Mutating an antibody Fv against a bacterial PIN domain protein

The starting design is an antibody Fv that sits across helices and adjoining loops of its target, a bacterial PIN domain-containing protein. All structures and outcomes here are computed predictions, and none has been tested experimentally.

Target: MIVVDTNIIAYLLIPGKKTAEAEKVFKRDSQWSSSRLWRSEFRNVLINYLRHEYIDLIQAFDIMNKAELLMKGREFEVPSPAILSTSFNSKCNAYDCEFVVLAKELGVKLITTDKLVLREFPAASISIDAYLSNN

Starting design: VH: EVKLEESGGGLVQPGGSLKLSCAASGFIAKKYSMSWVRQTPDKRLELVAATYPLNDDDYYPDSVKGRFTISRDRAKNTLYLQMSSLKSEDTAMYYCTRDVSFHITYLDYWGQGTLVTVSA VL: DIVMTQSQKFMSTSVGDRVTVTCKASQNTIIFLAWYQQKPGQSPKGLIYSAIYRLSGVPDRFIGSGSGTDFTLTISNVQSGDLAEYFCQQDFFLQMTFGAGTKLELK

Folding the sequences together gives this model.
């Protein structure tokens, strides 16, 4: 089991430069967990694509449905005191700390490409490259 | 009405080149993931190239990487497959296909195919 | 590489029978598996997407099931028009991969 942030989910489900790497992460561990915040952030990613006319609404509904199916049964609410404490005692904002706190509470790593999160939480987070290099 | 029409297949010698075309109508092809899928004489289906609306990097399996290039002409709503250094193993029916979504459902439209035969 | 295995290359059947075509993926594909029908001289045609959902115009007697790595297509009350080749395909990874096919033939 690993925790993923919204960007990792987007890399997997929206073909791009990091999709192949995200697929390798999934092949190594297909049990992806996340904060329920990912839903709100992912919807905002899709709205941006809609406004740039990269996709239409039917495509956006389909992508969102696939993301929800991918994450089904492994989405968590994260307690506010833990988020506020973790964010306040670091340089990371509360949004990023939802994923960090979840990884700490589950006793697993957060997979992320966020350089600030990786610097601030080296024990709880790992980059894609470092994760895939570990045997 | 969504329609895909392939052309450009034919007989070619090993080491030769061909360019396949797929004329798309009834939809805006740049908004969809598009692919070339081939069916070999033993009926096996293989993806040989895919292109995506939001990614400049196209996908190729190792069997054709460096030899095949997928491209779009947005003005003509047309997909291409440039094939070079052709081998007898590339003999197949080549289908132009559309994914219903970005990446992750199924190929909802297939052309009728264009036959490529590579033999001496 | 994600290998899709259809263990039976041929299946003999009669009109009115019930047949089950199997597909096994070498990796977890969640539910992102499609089934295609191909009649002689025709392009493949979609039947099922996301393991269980029939495309428009596909009869109710085509039933998809499974998740993870193990998937099935069940055809109840086989009709003569169902005598075709059936392919599974995972569309979860960028490298879409297909099963080798299962040909349904009349006894």
């Amino acid at each position: 089991m690993i925790v993923v942030d919204t960007n990792i989910i987007a890399y997997l489900l929206i073909p791009g430069k990091k999709t192949a790497e995200a697929e390798k992460v999934f092949k190594r561990d297909s049990q992806w967990s996340s904060s329920r915040l990912w839903r709100s952030e992912f919807r905002n990613v899709l709205i941006n694509y809609l406004r740039h006319e990269y996709i239409d609404l039917i495509q956006a509904f389909d992508i969102m449905n696939k993301a929800e199916l991918l994450m089904k049964g492994r989405e968590f609410e994260v307690p506010s005191p833990a988020i506020l404490s973790t964010s306040f005692n670091s340089k990371c904002n509360a949004y990023d700390c939802e994923f960090v706190v979840l990884a700490k509470e589950l006793g697993v790593k957060l997979i992320t490409t966020d350089k600030l999160v990786l610097r601030e939480f080296p024990a709880a987070s790992i980059s894609i490259d470092a994760y895939l290099s570990n045997n | 009405e969504v329609k895909l029409e392939e052309s450009g297949g034919g007989l070619v010698q090993p080491g030769g080149s061909l360019k396949l075309s797929c004329a798309a109508s009834g939809f805006i092809a740049k908004k969809y993931s598009m692919s070339w899928v081939r069916q070999t004489p033993d009926k096996r289906l293989e993806l040989v190239a895919a292109t995506y609306p939001l990614n400049d990097d196209d996908y190729y399996p190792d069997s054709v990487k460096g030899r095949f290039t997928i491209s779009r002409d947005r003005a003509k709503n047309t997909l291409y497959l440039q094939m070079s250094s052709l081998k007898s193993e590339d003999t197949a029916m080549y289908y132009c296909t559309r994914d219903v979504s970005f990446h992750i459902t199924y190929l909802d439209y297939w052309g009728q195919g264009t036959l490529v035969t590579v033999s001496a | 590489d994600i290998v899709m295995t259809q263990s039976q290359k041929f299946m003999s059947t009669s009109v009115g029978d019930r047949v089950t075509v199997t597909c096994k993926a070498s990796q977890n594909t969640i539910i992102f598996l499609a089934w295609y029908q191909q009649k002689p001289g025709q392009s493949p045609k979609g039947l099922i997407y996301s393991a269980i959902y029939r495309l428009s115009g596909v009869p109710d007697r085509f039933i998809g099931s499974g998740s993870g790595t193990d998937f099935t297509l069940t055809i109840s009350n086989v009709q003569s028009g169902d005598l075709a080749e059936y392919f599974c395909q995972q569309d979860f990874f960028l490298q879409m991969t297909f099963g080798a096919g299962t040909k349904l033939e009349l006894k």

Residues are numbered sequentially along each chain. The heavy chain's CDR-H2 and CDR-H3 surround target Pro15 and reach target Tyr49, Ile55, Ile63 and Lys66. The light chain's CDR-L1 and CDR-L3 cover target Glu23, Phe26, Lys27 and Leu69. Each variant is built on and compared with the template, the best design so far.

1. Heavy-chain Y52M/light-chain Q27W decreases predicted affinity. In the template, heavy-chain Tyr52 rests on target Pro15, while light-chain Gln27 grazes target Lys27. Aromatic rings pair well with proline, so losing the tyrosine may matter, but the variant cannot be placed reliably and either mutation could be responsible.

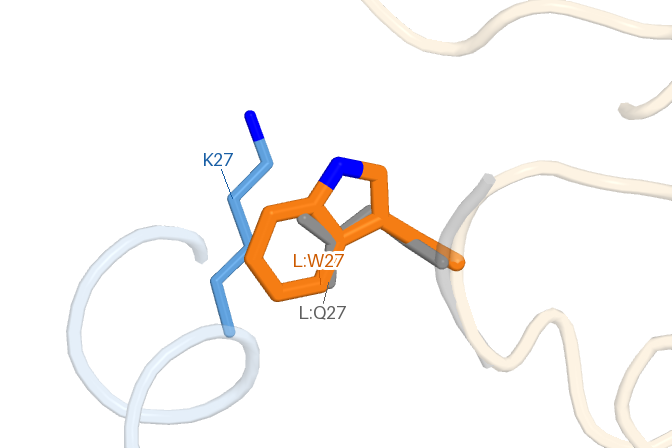
Light-chain Q27W beside target Lys27, with the old side chain gray, the new one orange and the target blue. Each close-up shows one of several predicted models, with close polar atoms joined by dashes; some don't hold up in repeat predictions, and the text doesn't count them.

2. Heavy-chain N55R/H103R leaves predicted affinity about the same, and the template stays. Heavy-chain Arg55 keeps asparagine's contacts with target Pro15 and Gly16. Heavy-chain Arg103 trades packing on Pro15 for a backbone hydrogen bond to target Lys66, and heavy-chain Ser101 loses its bond to target Asp62. The gain and losses may cancel.

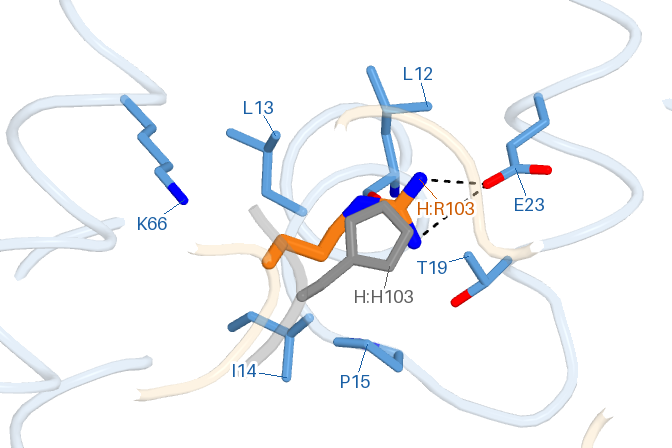
Heavy-chain H103R near target Leu13, Pro15 and Lys66.

3. With heavy-chain Y52D/light-chain F32Q, predicted affinity decreases sharply. Polar groups replace two rings, one against target Pro15 and the other against target Lys66 and Leu69. Losing this nonpolar cover is a plausible cause, though the modelled complex is too uncertain to show new contacts.

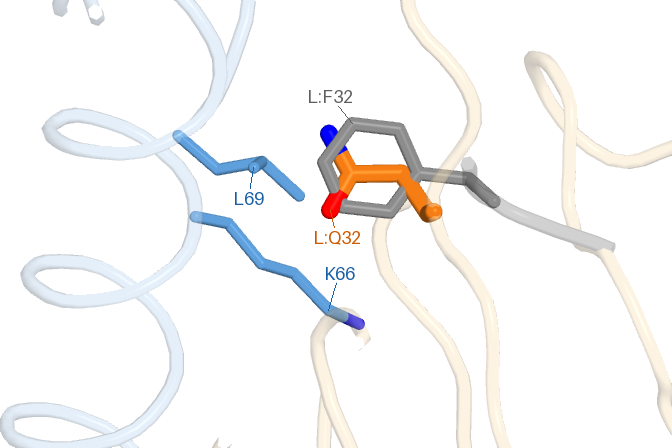
Light-chain F32Q beside target Lys66 and Leu69.

4. Heavy-chain K31Y/light-chain F93K brings a decrease in predicted affinity. The template's heavy-chain Lys31 bonds to target Gln59 through its backbone, and light-chain Phe93 lies across target Glu23, Phe26 and Lys27. Lysine would replace that broad ring with a positive charge near Lys27, but there is no dependable structure to check this explanation.

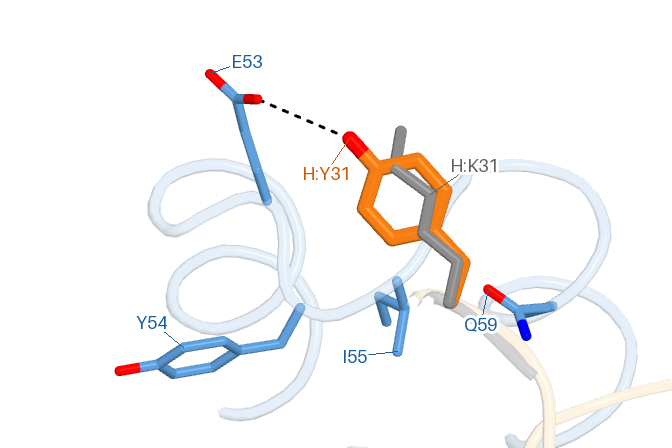
Heavy-chain K31Y near target Tyr54, Ile55 and Gln59.

5. Heavy-chain L54I/I104P increases predicted affinity and becomes the template. Heavy-chain Ile54 keeps leucine's contacts with target Tyr49 and Tyr54 and adds target Ile55. Heavy-chain Pro104 gives up packing on target Leu13 and Lys66 but retains the backbone bond to Lys66, which now also bonds to heavy-chain His103 and Thr105. Proline may steady CDR-H3 around this lysine, although the two mutations' effects cannot be separated.

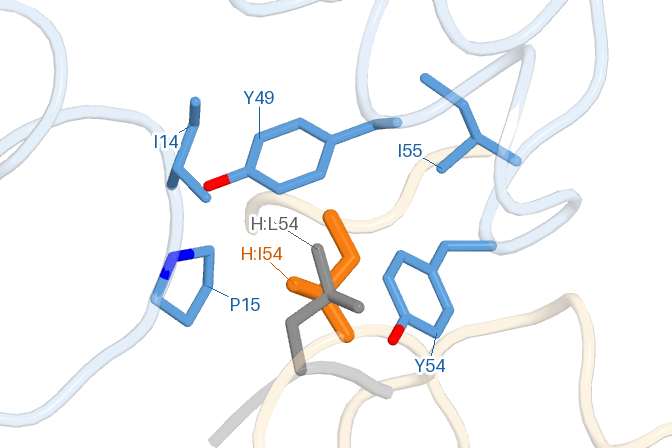
Heavy-chain L54I among target Tyr49, Tyr54 and Ile55.

6. Heavy-chain D57E/F102P increases predicted affinity, and both mutations carry forward. Heavy-chain Glu57 lies against target Gly16 and Lys17, without aspartate's bond to the Lys17 backbone. Heavy-chain Pro102 keeps target Ile55 and Ile63, adds Gln59, and lets go of Ile14 and Pro15, while heavy-chain Ile54 picks up Ile14. A stiffer CDR-H3 or glutamate's longer reach could contribute.

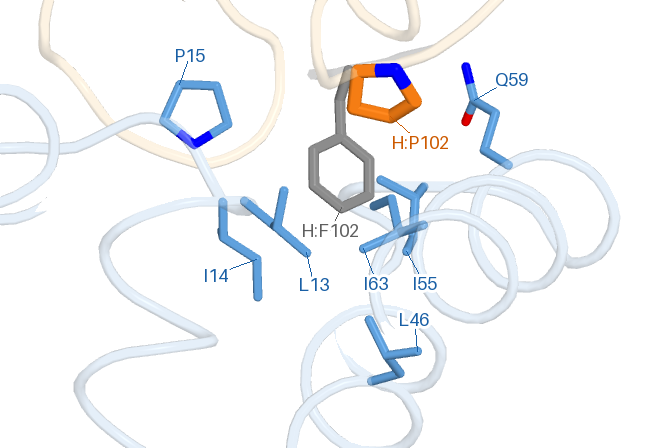
Heavy-chain F102P near target Ile14, Pro15, Ile55, Gln59 and Ile63.

7. Light-chain F93I causes a large decrease in predicted affinity. Phenylalanine spans target Glu23, Phe26 and Lys27, whereas isoleucine reaches only Glu23. Light-chain Ile2 also parts from target Lys27, and light-chain Asn28 loses its bond to target Ser30. This single mutation suggests that hydrophobicity is not enough here: the helix face seems to need a wide, flat ring.

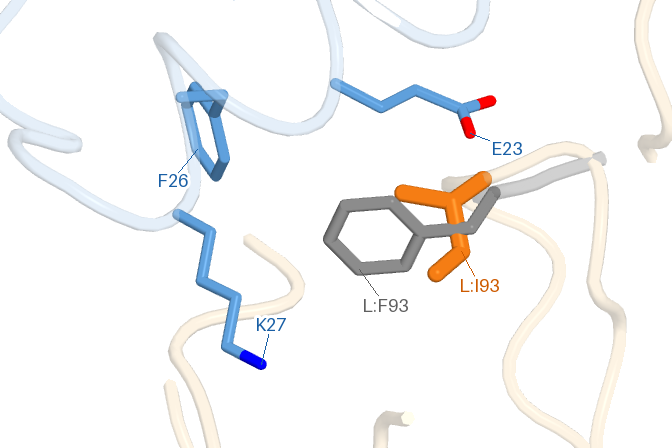
Light-chain F93I beside target Glu23, Phe26 and Lys27.

8. After heavy-chain I54M, predicted affinity is essentially unchanged, so isoleucine stays. Methionine touches the same target residues, Ile14, Tyr49 and Ile55. This hydrophobic patch appears to accept either a branched or a flexible side chain of similar size.

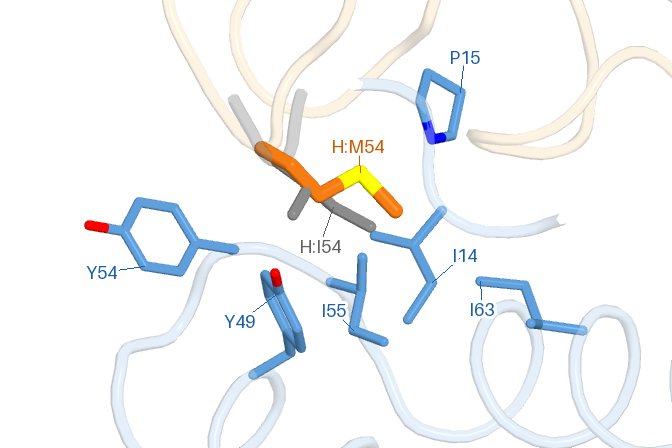
Heavy-chain I54M among target Ile14, Tyr49 and Ile55.

9. Heavy-chain Y32E holds predicted affinity about level and is not kept. The CDR-H1 tyrosine only brushes target Gln59, and glutamate makes no lasting contact. Nearby contacts shift, but the position seems peripheral enough to tolerate very different chemistry.

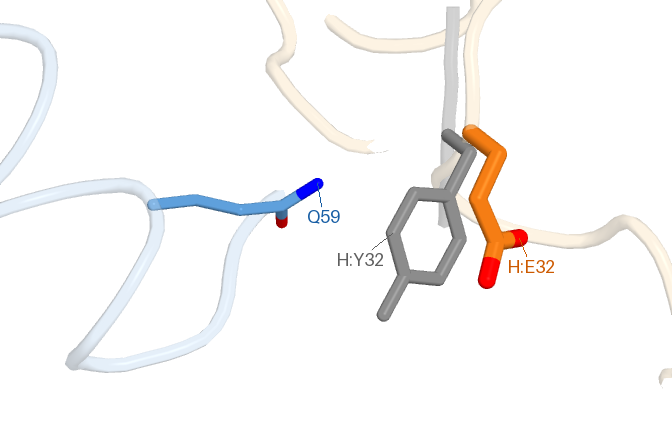
Heavy-chain Y32E near target Gln59.

10. With heavy-chain H103I/light-chain D91Y, predicted affinity increases, giving a new template. Heavy-chain His103 hydrogen-bonds to target Lys66 and the target Leu12 backbone; isoleucine gives up those bonds and nestles against target Ile14, Pro15 and Ile63. Light-chain Tyr91 makes a backbone bond to Lys66, which aspartate hardly reaches, and heavy-chain Asn55 gains a bond to target Tyr49. A better nonpolar fit may outweigh the lost bonds, but neither mutation is tested alone.

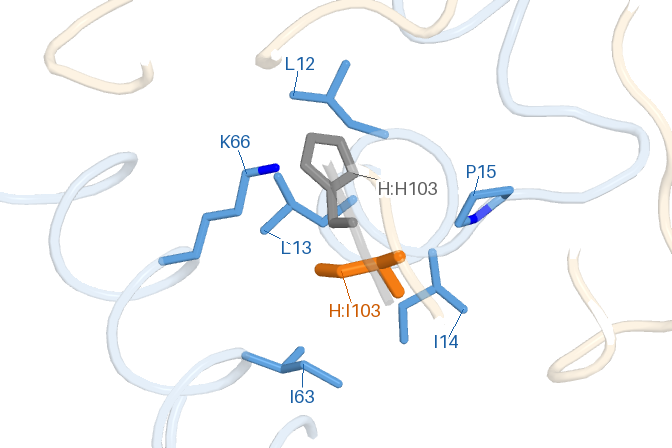
Heavy-chain H103I among target Ile14, Pro15, Ile63 and Lys66.

11. Heavy-chain N55Y greatly decreases predicted affinity. Asparagine hydrogen-bonds to both target Tyr49 and the target Pro15 backbone. Tyrosine lies on target Pro15 and Gly16 with neither bond, and heavy-chain Ile54 loses Tyr49 too. Arginine, tolerated in an earlier pair, keeps a bond to the target backbone, so lost bonding seems a likelier cause than size alone.

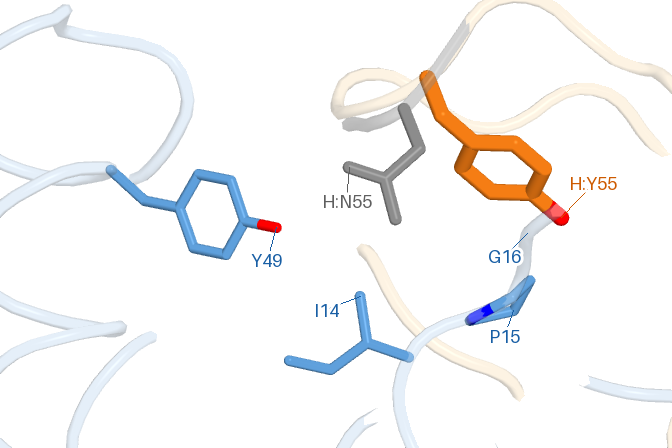
Heavy-chain N55Y near target Pro15, Gly16 and Tyr49.

12. For heavy-chain I103L/light-chain L94V, predicted affinity decreases steeply. Heavy-chain Leu103 keeps isoleucine's partners, while the shorter light-chain Val94 holds target Pro15 and Glu23 but misses Thr19. Heavy-chain Lys30 and Lys31 also lose target Glu53 and Ile55, respectively. Reach and branching may matter, though the contacts do not fully explain so large a drop.

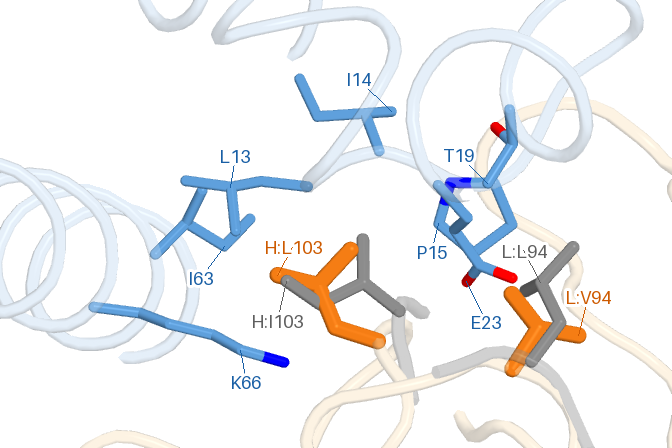
Heavy-chain I103L/light-chain L94V around target Ile14, Pro15, Thr19, Glu23 and Ile63.

13. Heavy-chain P53Y/light-chain L94G strongly decreases predicted affinity. Heavy-chain Pro53 only skims target Tyr54, whereas light-chain Leu94 covers target Pro15, Thr19 and Glu23. Glycine removes that side chain, and both mutations could loosen their loops. The variant's own contacts cannot be modelled with confidence.

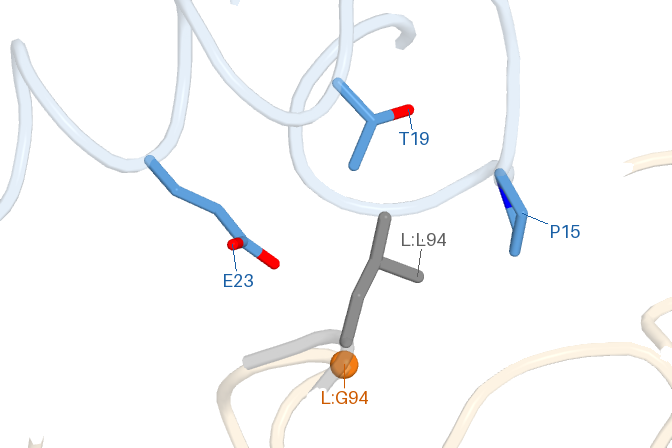
Light-chain L94G beside target Pro15, Thr19 and Glu23.

14. Heavy-chain K31H/P104F produces a large decrease in predicted affinity. Heavy-chain His31 keeps the backbone bond to target Gln59 but loses target Ile55, and heavy-chain Phe104 retains proline's contacts with target Pro15 and Lys66. Meanwhile, target Tyr49 loses packing from heavy-chain Ile54 and its bond to heavy-chain Asn55, so some of the harm may be indirect.

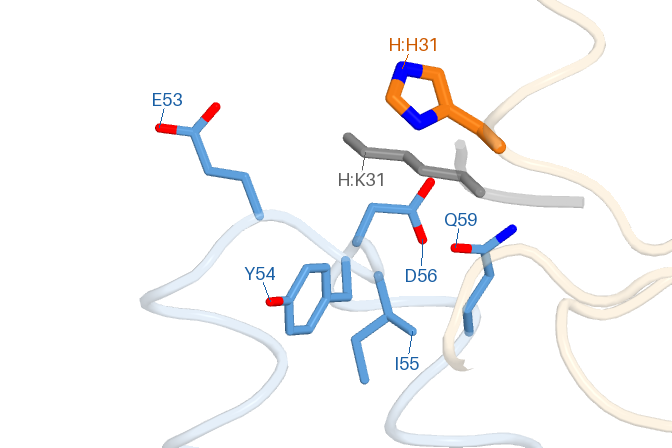
Heavy-chain K31H near target Glu53, Ile55 and Gln59.

15. Light-chain F92L increases predicted affinity and joins the template. Phenylalanine touches target Leu12, Phe26 and Leu70; leucine keeps only Phe26. However, light-chain Phe32 now reaches Leu70, and heavy-chain Ile54 and Pro102 regain target Ile55 and Ile63, respectively. The smaller side chain may let both chains settle onto the hydrophobic surface, at the cost of some other contacts.

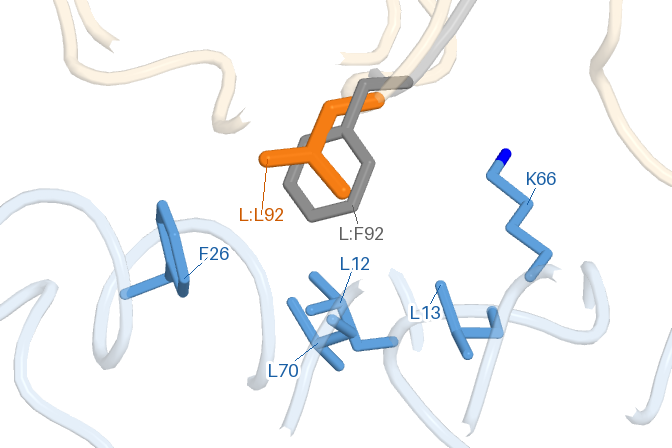
Light-chain F92L among target Leu12, Phe26 and Leu70.

16. With heavy-chain Y52P, predicted affinity decreases sharply. Proline still touches target Pro15, as tyrosine does, but heavy-chain Asn55 stops packing against target Tyr49 and heavy-chain Glu57 shifts from Pro15 to target Lys17. Every variant lacking this tyrosine fares worse, suggesting that its aromatic ring helps seat CDR-H2.

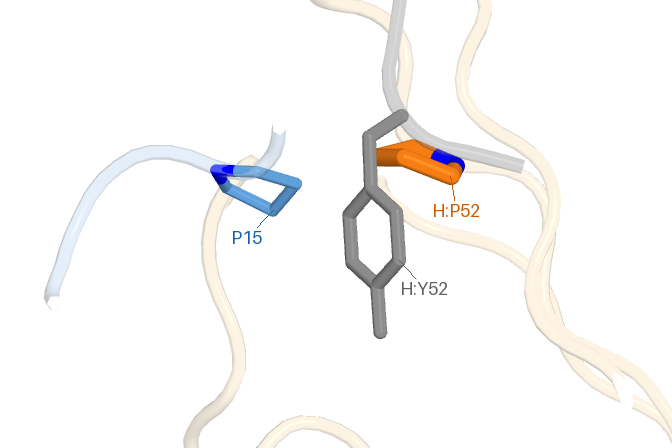
Heavy-chain Y52P beside target Pro15.

The best design is variant 15, which carries heavy-chain L54I/D57E/F102P/H103I/I104P and light-chain D91Y/F92L. Its predicted affinity is far above that of the starting design, and its interface is modelled with confidence.

Final design: VH: EVKLEESGGGLVQPGGSLKLSCAASGFIAKKYSMSWVRQTPDKRLELVAATYPINDEDYYPDSVKGRFTISRDRAKNTLYLQMSSLKSEDTAMYYCTRDVSPIPTYLDYWGQGTLVTVSA VL: DIVMTQSQKFMSTSVGDRVTVTCKASQNTIIFLAWYQQKPGQSPKGLIYSAIYRLSGVPDRFIGSGSGTDFTLTISNVQSGDLAEYFCQQYLFLQMTFGAGTKLELK

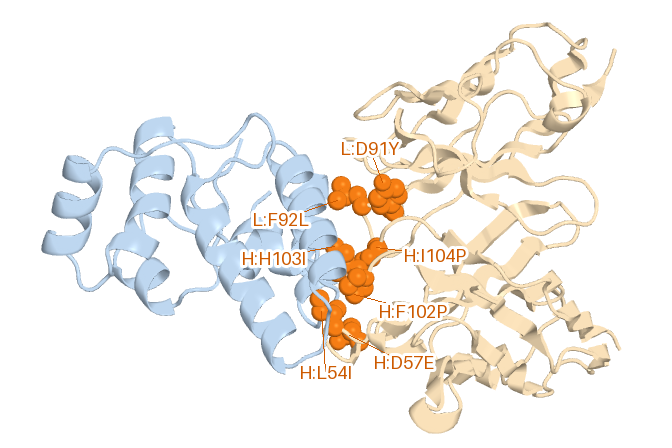
The final complex, with the target pale blue, the binder pale orange and the mutated side chains as orange spheres.

Against this target, the predictions favor close nonpolar packing held by a few well-placed hydrogen bonds. In the heavy chain, they favor aromatic Tyr52 on target Pro15, isoleucine or methionine at position 54 against target Ile14, Tyr49 and Ile55, and Asn55 bridging target Pro15 and Tyr49. Heavy-chain Pro102, Ile103 and Pro104, each introduced alongside another mutation, supply compact side chains around target Pro15 and Ile63. The backbones of heavy-chain Pro104 and light-chain Tyr91 hold target Lys66.

In the light chain, the predictions favor aromatic Phe93 across target Glu23, Phe26 and Lys27, with leucine preferred to phenylalanine at position 92. Paired mutations also suggest keeping light-chain Phe32 and Leu94. The changes to avoid are those that remove the rings at heavy-chain 52 or light-chain 93, shorten light-chain 94, or pull CDR-H2 away from target Tyr49.